Side-chain edits to an antibody Fv against a LysR family regulator

A surface that mixes hydrocarbon with charge poses a chemical problem: a binder must cover the nonpolar groups without stripping water from polar ones that it cannot pair. The site examined here, on a LysR family transcriptional regulator from Leuconostoc mesenteroides, combines aliphatic and aromatic side chains, mostly on helices, with glutamates and short stretches of loop. Every structure and outcome below comes from prediction, and no binding has been measured.

Target sequence, possibly a single domain of the protein: MEIKQLEYFVTAHNCGSLSKAAAKLFTTQPNVSRVIKLFEQELGSPLFERTSKGLKLTAYGKSIYSYAKKF

Starting Fv: VH: EVQLVESGGGLVKPGGSLRLSCAASGFTGLAISTHWVRQAPGKGLEWVSSIMIDGITIYYADSVKGRFTISRDNSGNSLFLQMNSLRVEDTAVYYCARREMSLTRRRLGIPMGNWGQGTLVTVSS VL: QSVLTQTPSASGTPGQRVTISCSGSRSQFAVGAVYWFQQFPGAAPQLLIYRINRRPSGVPARFSGSKSDTSASLAISGLRSEDEAHYYCAALDVILKRIVFGGGTKVTVL

The predicted pose of the binder on its target:
């Protein structure tokens, strides 16, 4: 299950939006949002921050992304 | 196999300071988060502090804020807790705990699945 | 106070089923990240259950977990003398962004 959370997280950042990530993952935007929210809560810190310009990584999100994208 | 070893505990007077260390060995993944948890004699477990892999996302229990500082080295294999202005109620066994991410399997380890043996801190006049 | 509330003790005879409760707020149980730890005297805690009902490798199937909106339970079926220990629940408080533990339950095997 952790591999799905990592995949959804990486795809969401790469696509720049949850809707585009949902399309690429063959699922719904609410499902992508829920999987990422669960992942953040299990890690103990947010991976994305809310901005007026959309989806942006936190410092923790950048660190996790830099390791996760290598694979 | 994998091992976490705490050190640096001891007897200290109120107002004093101690620095705890936790050394990790045998882990093949990255320490995405590391934690200090304490247990006063005859009491339950209490979370103290957490530090994330970025080295800057840090959380403290209210009871230790402003007195304790968590840190880690660049490798993530050493975790530290600088304890200042110690009080009698800080007397406890201090455990470190770790969560890792496997880069070869893209898999998170079990949350707080690895604990050290603990190091005793006694604050007494 | 962010401490989860556990029953302080539970007991049973060998072969019986013992249930330990852990209660807290909806923010503490909202995501299902509930953990149970077993601690023998003089030893460090050991993870027994994670994600409500998942067992790490080596944990017997007689240990099981469940959750409601504001509580979690650990059940030990077929109680054995080696199950005599302290048991702690823990959760991530999603509002306070911190780990909270229960006060512990001492299980006695009669």
């Amino acid at each position: 299950m952790e591999i799905k959370q990592l995949e959804y997280f990486v795809t969401a950042h790469n696509c720049g939006s949850l809707s585009k990530a949902a399309a690429k993952l063959f699922t719904t935007q609410p499902n992508v949002s829920r999987v990422i929210k669960l992942f953040e809560q299990e890690l103990g810190s947010p991976l994305f921050e809310r901005t007026s310009k959309g989806l942006k990584l936190t410092a923790y999100g950048k660190s996790i992304y830099s390791y996760a994208k290598k694979f | 196999e994998v091992q976490l070893v705490e050190s640096g505990g001891g007897l200290v007077k109120p107002g004093g300071s101690l620095r705890l260390s936790c050394a990790a060995s045998g882990f093949t993944g990255l320490a995405i988060s590391t934690h200090w948890v304490r247990q006063a004699p005859g009491k339950g477990l209490e979370w103290v502090s957490s530090i994330m892999i970025d080295g800057i996302t840090i959380y403290y229990a209210d009871s230790v804020k402003g007195r304790f500082t968590i840190s880690r080295d660049n490798s993530g294999n050493s975790l530290f807790l600088q304890m200042n202005s110690l009080r009698v109620e800080d007397t406890a066994v201090y455990y470190c705990a770790r969560r890792e991410m496997s880069l070869t399997r893209r898999r998170l380890g079990i949350p707080m699945g690895n604990w050290g043996q603990g190091t005793l801190v006694t604050v007494s006049s | 106070q962010s401490v989860l509330t556990q029953t302080p003790s539970a007991s049973g005879t060998p072969g019986q089923r013992v249930t330990i409760s852990c209660s807290g707020s909806r923010s503490q149980f909202a995501v299902g990240a509930v953990y149970w730890f077993q601690q023998f005297p003089g030893a460090a805690p050991q993870l027994l259950i994670y994600r409500i009902n998942r067992r790490p490798s080596g944990v017997p199937a007689r240990f099981s977990g469940s959750k409601s909106d504001t509580s979690a339970s650990l059940a030990i079926s077929g109680l054995r003398s080696e199950d005599e220990a302290h048991y702690y629940c823990a959760a991530l408080d999603v509002i306070l962004k911190r780990i909270v533990f229960g006060g512990g339950t001492k299980v006695t095997v009669l």

Binder residues are marked HC (heavy chain) or LC (light chain), and unmarked residues belong to the target. Numbering runs sequentially along each chain and follows no antibody scheme. Each trial modifies the best design so far, the incumbent, and is compared with it. The first incumbent is the starting Fv, which has no reliable modelled placement on the target.

Trial 1 makes HC Met52Val in CDR-H2, where the methionine has no contacts that can be assigned. Predicted affinity rises, and the variant becomes the incumbent. The Fv now adopts a defined pose, with the valine resting against Tyr60. A short, branched hydrocarbon probably fits beside this ring more readily than a long, flexible thioether.

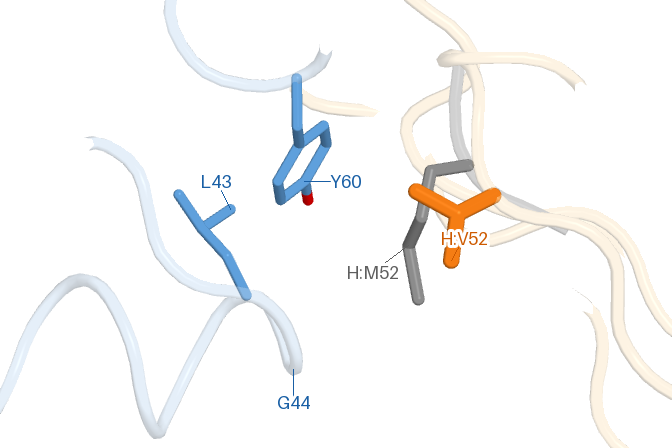
HC Met52Val near Leu43, Gly44 and Tyr60, with the old side chain gray, the new one orange and target residues blue, as in all close-ups. The close-ups each come from a single predicted structure, whose polar contacts are dashed; the text counts only contacts that most of the models share.

Trial 2, HC Val52His, replaces that valine and its contact with Tyr60. Predicted affinity falls sharply, so valine stays. The model no longer places the Fv reliably, which suggests that an imidazole is too bulky or too polar for this spot.

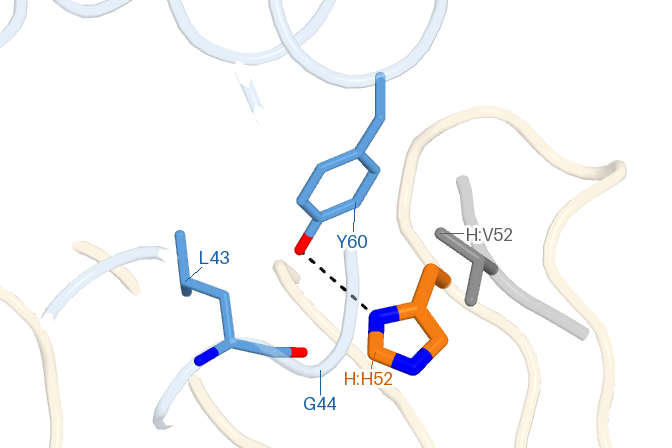
HC Val52His beside Leu43, Gly44 and Tyr60.

In trial 3, HC Ile110Lys changes a CDR-H3 residue that lies against Glu42. The result is a large fall in predicted affinity, and the edit is dropped. No dependable pose remains. Although lysine might be expected to pair with a glutamate, the position seems to need nonpolar packing more than a complementary charge.

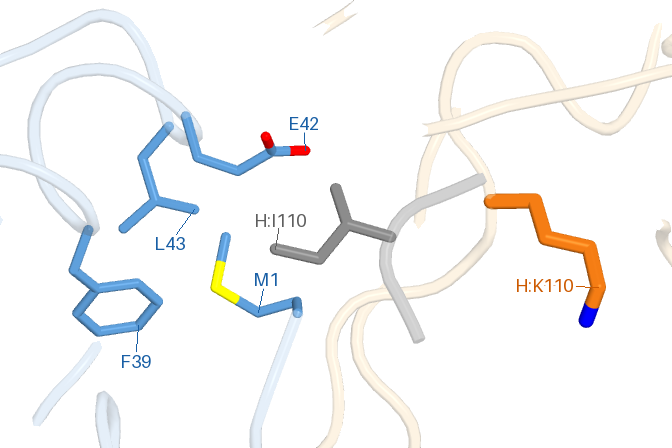
HC Ile110Lys overlaid on the earlier design's pose, with Met1, Phe39, Glu42 and Leu43.

Trial 4 introduces HC Gly29Tyr in CDR-H1, where the glycine only grazes Tyr67. Predicted affinity falls steeply, and glycine is retained. The variant has no settled position on the target. There may be no room for a ring, or the loop may need a backbone conformation that glycine adopts most easily.

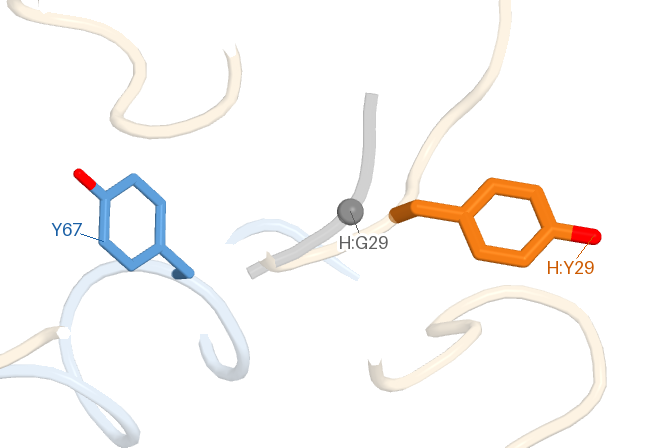
HC Gly29Tyr next to Tyr67.

Trial 5 combines HC Arg107Leu/LC Arg51Tyr. The first arginine, in CDR-H3, brushes Ile3, and the second, in CDR-L2, lies against Met1. The pair is rejected after a large fall in predicted affinity. The complex becomes undefined. Removing positive charge near the acidic Glu2 and Glu42 is a possible cause, but the effects of the edits cannot be separated.

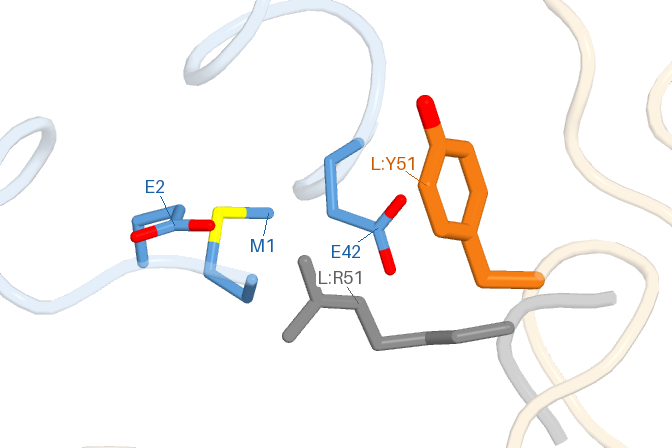
LC Arg51Tyr superimposed on the earlier design's pose, with Met1, Glu2 and Glu42.

Trial 6 makes HC Leu103Ile/LC Gly32Lys/LC Ala33Ser. The CDR-H3 leucine contacts Ile3, Leu6 and Phe71, while both CDR-L1 residues just reach Glu42. Predicted affinity rises, and all three edits are carried forward. HC Ile103 keeps Leu6 and Phe71 but exchanges Ile3 for Tyr67, and LC Lys32 lightly touches Glu2 and Glu42. LC Ser33 sits against Glu42 and hydrogen-bonds to it through both backbone and side chain. Elsewhere, HC Val52 gains Gly44, and HC Asp54 and HC Thr57 form hydrogen bonds to Ser45, while contacts with Ala59 and Gln41 are lost. Better pairing of polar groups plausibly helps, though the credit belongs to the set.

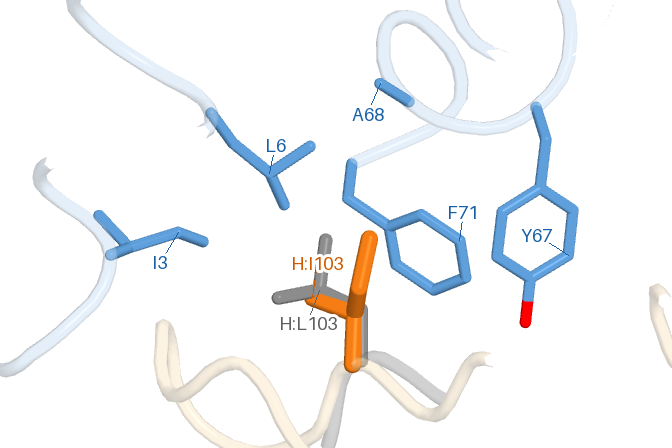
HC Leu103Ile among Ile3, Leu6, Tyr67, Ala68 and Phe71.

Trial 7 tests HC Arg99Tyr/HC Ile103Trp/LC Ser33Tyr. The CDR-H3 arginine hydrogen-bonds to the Glu42 backbone, the isoleucine contacts Leu6, Tyr67 and Phe71, and the serine bonds to Glu42. Predicted affinity falls a long way, and the incumbent stands. The pose shifts. HC Tyr99 contacts Met1 and Leu43 and bonds to Glu42, while LC Tyr33 touches Glu42 and bonds to the Leu38 backbone. HC Trp103 retains Leu6 and Phe71 but loses Tyr67. The heavy chain gains contacts with Met1 but gives up packing on Ile64 and a backbone hydrogen bond to Tyr67. Together, the larger rings appear to push the Fv out of a better fit.

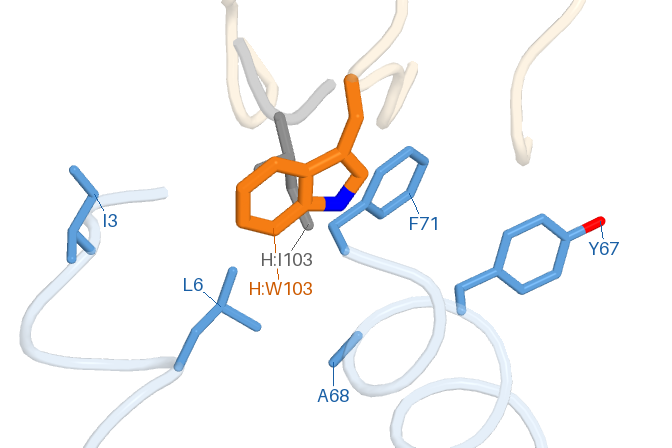
HC Ile103Trp with Ile3, Leu6, Tyr67, Ala68 and Phe71.

In trial 8, HC Ile53Thr alters a CDR-H2 residue that leans on Tyr60. Predicted affinity rises, making this variant the incumbent. The threonine has only slight contact with Tyr60. Hydrogen bonds from HC Thr57 to Ser45 and from HC Tyr59 to the Gly44 backbone disappear, as does LC Val31 packing on Leu38. These contacts do not explain the gain, though a smaller, polar residue may suit a partly exposed position.

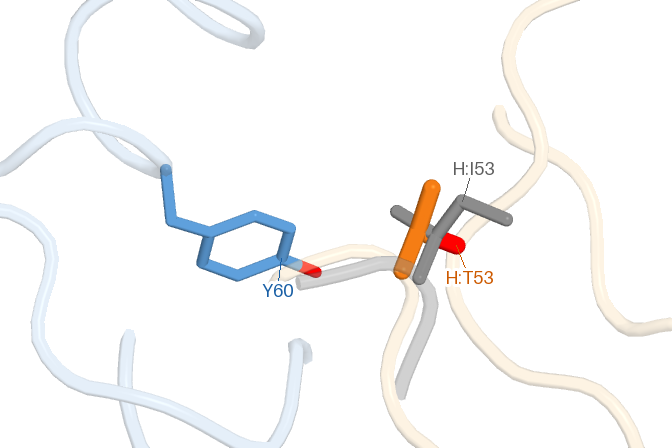
HC Ile53Thr alongside Tyr60.

Trial 9 pairs HC Thr53Ile/HC Arg106Glu. The threonine skims Tyr60, and the CDR-H3 arginine skims Glu2 and Ile3. Here predicted affinity falls, and neither edit is kept. Isoleucine restores the packing on Tyr60, HC Tyr59 bonds to the Gly44 backbone again, and the glutamate makes the same marginal contacts as the arginine. Undoing the previous gain could account for the fall, so it says little about the charge reversal.

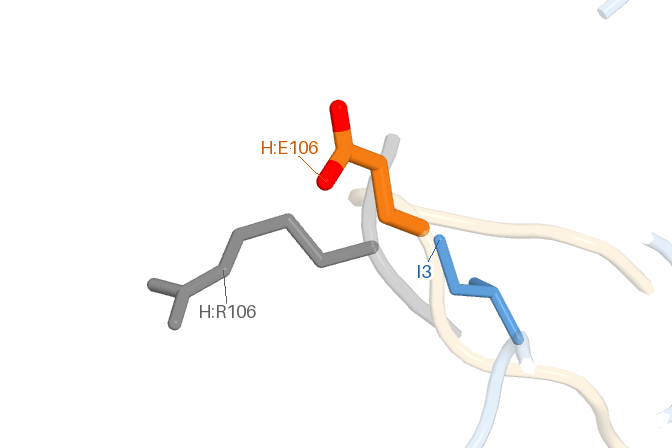
HC Arg106Glu near Ile3.

Trial 10 makes HC Ile32Thr/HC Val52His. The CDR-H1 isoleucine rests on Leu43, and the valine on Gly44 and Tyr60. A steep fall in predicted affinity leaves the incumbent in place. The model finds no convincing pose. Because histidine alone had this effect in trial 2, the threonine cannot be judged from this pair.

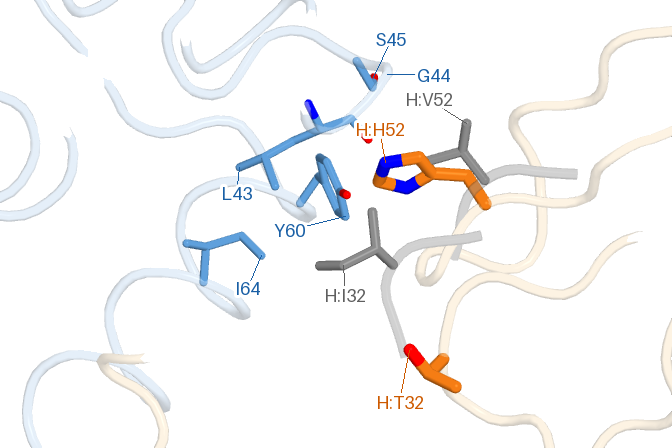
HC Val52His and HC Ile32Thr overlaid on the earlier design's pose, with Leu43, Gly44, Ser45, Tyr60 and Ile64.

Trial 11 applies HC Ile32Thr alone, at the contact with Leu43. Predicted affinity falls sharply, and isoleucine stays. This edit is enough to unsettle the pose. Threonine keeps the branching but is shorter and carries a hydroxyl, which probably finds no partner against a leucine side chain.

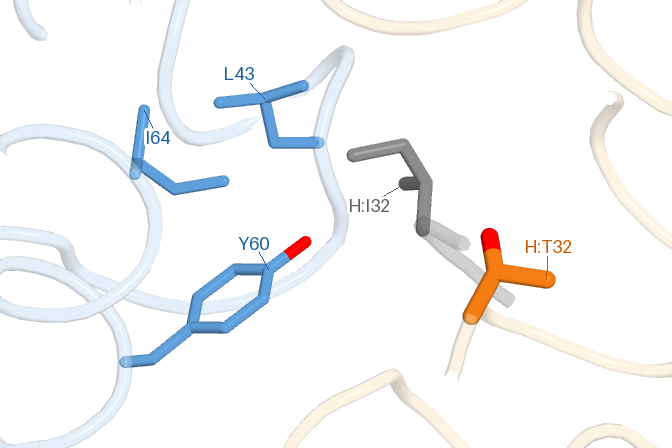
HC Ile32Thr superimposed on the earlier design's pose, with Leu43, Tyr60 and Ile64.

Trial 12, HC Ile32Val/HC Ile110Asn, changes the isoleucines that touch Leu43 and Glu42, respectively. The fall in predicted affinity is large, and both edits are discarded. Valine still reaches Leu43, but asparagine makes no lasting contact. HC Arg99 gains a salt bridge to Glu42 and HC Leu30 a backbone hydrogen bond to Tyr67, while packing is lost at Ile64, at Leu6 and between HC Met101 and Leu43. As in trial 3, a polar residue at HC position 110 is suspect, although the shorter valine may contribute.

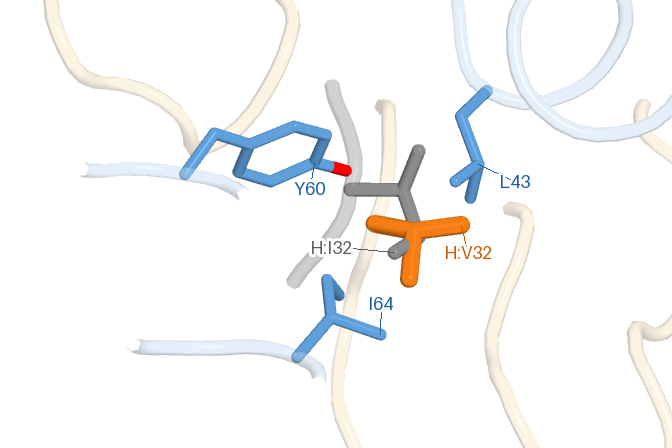
HC Ile32Val with Leu43, Tyr60 and Ile64.

Trial 13 introduces HC Ser102Asp/HC Arg106Glu in CDR-H3. The serine has no consistent target contact, and the arginine grazes Glu2 and Ile3. Predicted affinity rises, and the pair enters the incumbent. The aspartate lightly touches Met1 and Tyr67, while the glutamate stays clear of the target. HC Met101 and HC Leu108 now pack against Met1, and HC Tyr59 regains its bond to the Gly44 backbone. HC Arg107 loses contact with Glu2, HC Leu108 with Phe39, and a salt bridge from LC Arg54 to Glu2 breaks. The acids may act indirectly by repositioning this arginine-rich loop, and neither can be credited alone.

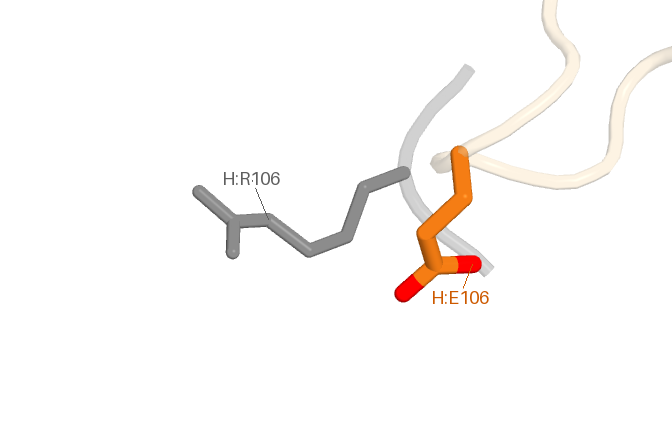
HC Arg106Glu, with the earlier binder overlaid on the variant's pose and no target residue close enough to draw.

In trial 14, HC Val52Glu replaces the valine that contacts Gly44 and Tyr60. Predicted affinity falls steeply, so the edit is abandoned. No reliable pose is obtained. Burying a carboxylate here is probably costly, and the results with methionine, histidine and glutamate together point to a need for a compact, nonpolar side chain.

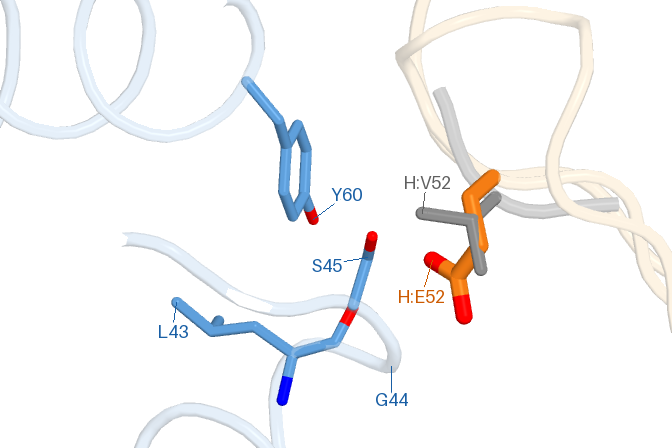
HC Val52Glu overlaid on the earlier design's pose, with Leu43, Gly44, Ser45 and Tyr60.

Trial 15 makes HC Tyr59Leu in CDR-H2, where the tyrosine hydrogen-bonds to the Gly44 backbone. Predicted affinity is essentially unchanged, and the incumbent is kept. Leucine does not engage the target, while HC Asp54 gains packing on Ser45 and HC Arg105 on Phe71. The lost hydrogen bond is either worth little or offset by these contacts.

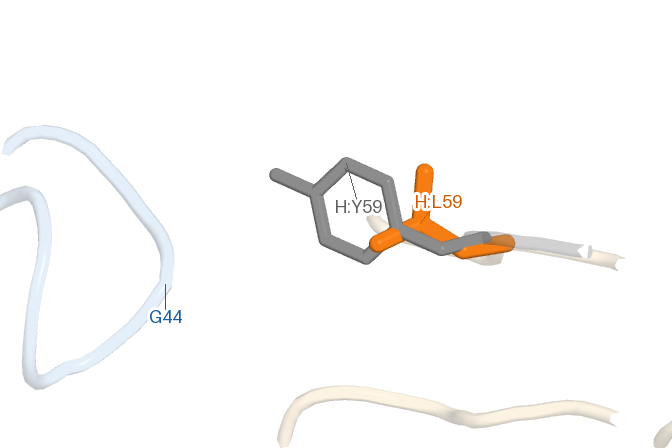
HC Tyr59Leu near Gly44.

Trial 16 combines HC Gly109Ser/LC Val94Thr. The CDR-H3 glycine just reaches Met1, and the CDR-L3 valine lies against Gln41. Predicted affinity falls, and the pair is set aside. Threonine preserves the Gln41 contact, but serine has no stable partner. LC Arg51 gains salt bridges to Glu2 and Glu42, and HC Leu108 moves from Met1 to Phe39, while HC Met101 loses Met1 and Leu43. The new ion pairs apparently do not repay the lost packing, whichever edit is responsible.

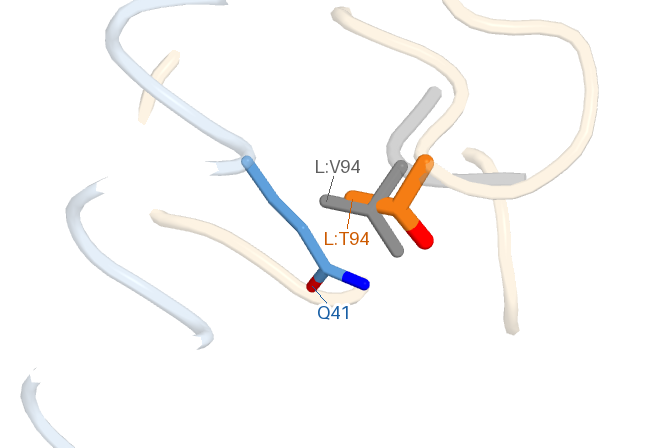
LC Val94Thr beside Gln41.

Trial 17, HC Arg105Asn, shortens a CDR-H3 residue in light contact with Ile3 and Phe71. With predicted affinity falling, the arginine is retained. Asparagine makes no persistent contact. LC Arg51 gains a salt bridge to Glu2 and a hydrogen bond to Gln5, but HC Met101 releases Met1, and HC Leu108 leaves Met1 and Glu2 for Phe39. The arginine may help hold the loop in the arrangement that covers Met1.

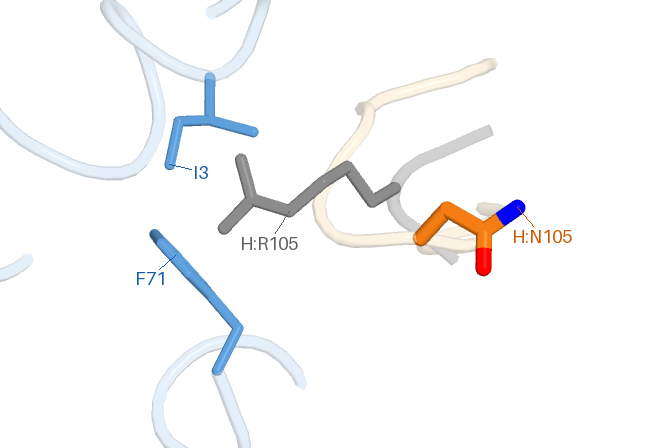
HC Arg105Asn with Ile3 and Phe71.

The best design overall is that of trial 13, carrying HC Met52Val/Ile53Thr/Ser102Asp/Leu103Ile/Arg106Glu and LC Gly32Lys/Ala33Ser. Its predicted affinity is far above that of the starting Fv, and its interface is modelled with confidence.

Final Fv: VH: EVQLVESGGGLVKPGGSLRLSCAASGFTGLAISTHWVRQAPGKGLEWVSSIVTDGITIYYADSVKGRFTISRDNSGNSLFLQMNSLRVEDTAVYYCARREMDITRERLGIPMGNWGQGTLVTVSS VL: QSVLTQTPSASGTPGQRVTISCSGSRSQFAVKSVYWFQQFPGAAPQLLIYRINRRPSGVPARFSGSKSDTSASLAISGLRSEDEAHYYCAALDVILKRIVFGGGTKVTVL

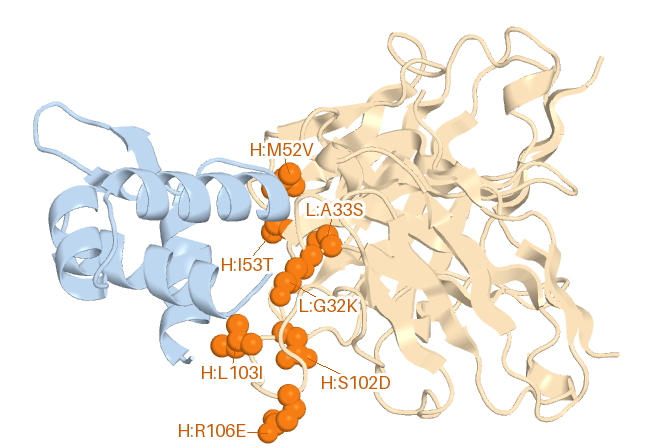
The whole final complex, with the target pale blue, the binder pale orange and side chains that differ from the start shown as orange spheres.

Against this target, the predictions favor closely fitted nonpolar side chains. The clearest preferences are for a compact valine at HC position 52, against Gly44 and Tyr60, and for isoleucines at HC position 32, against Leu43, and HC position 110, against Met1 and Glu42. HC Leu30, HC Met101, HC Ile103 and HC Leu108 extend the modelled packing over Met1, Ile3, Phe39, Ile64, Tyr67 and Phe71. Among the polar groups, Glu42 is paired by the small LC Ser33 and, at its backbone, by HC Arg99. Glu2 forms a salt bridge with LC Lys32, the Met1 backbone bonds to LC Arg51, and Ser45 bonds to HC Asp54 and HC Thr57, though none of these interactions is tested in isolation.

The predictions also favor threonine over isoleucine at HC position 53, the acidic pair at HC positions 102 and 106, and keeping HC Gly29 and HC Arg105, while HC Tyr59 appears replaceable. They weigh against polar or charged residues at HC positions 32, 52 and 110, against adding several large rings at once, and against accepting new salt bridges at the expense of nonpolar packing.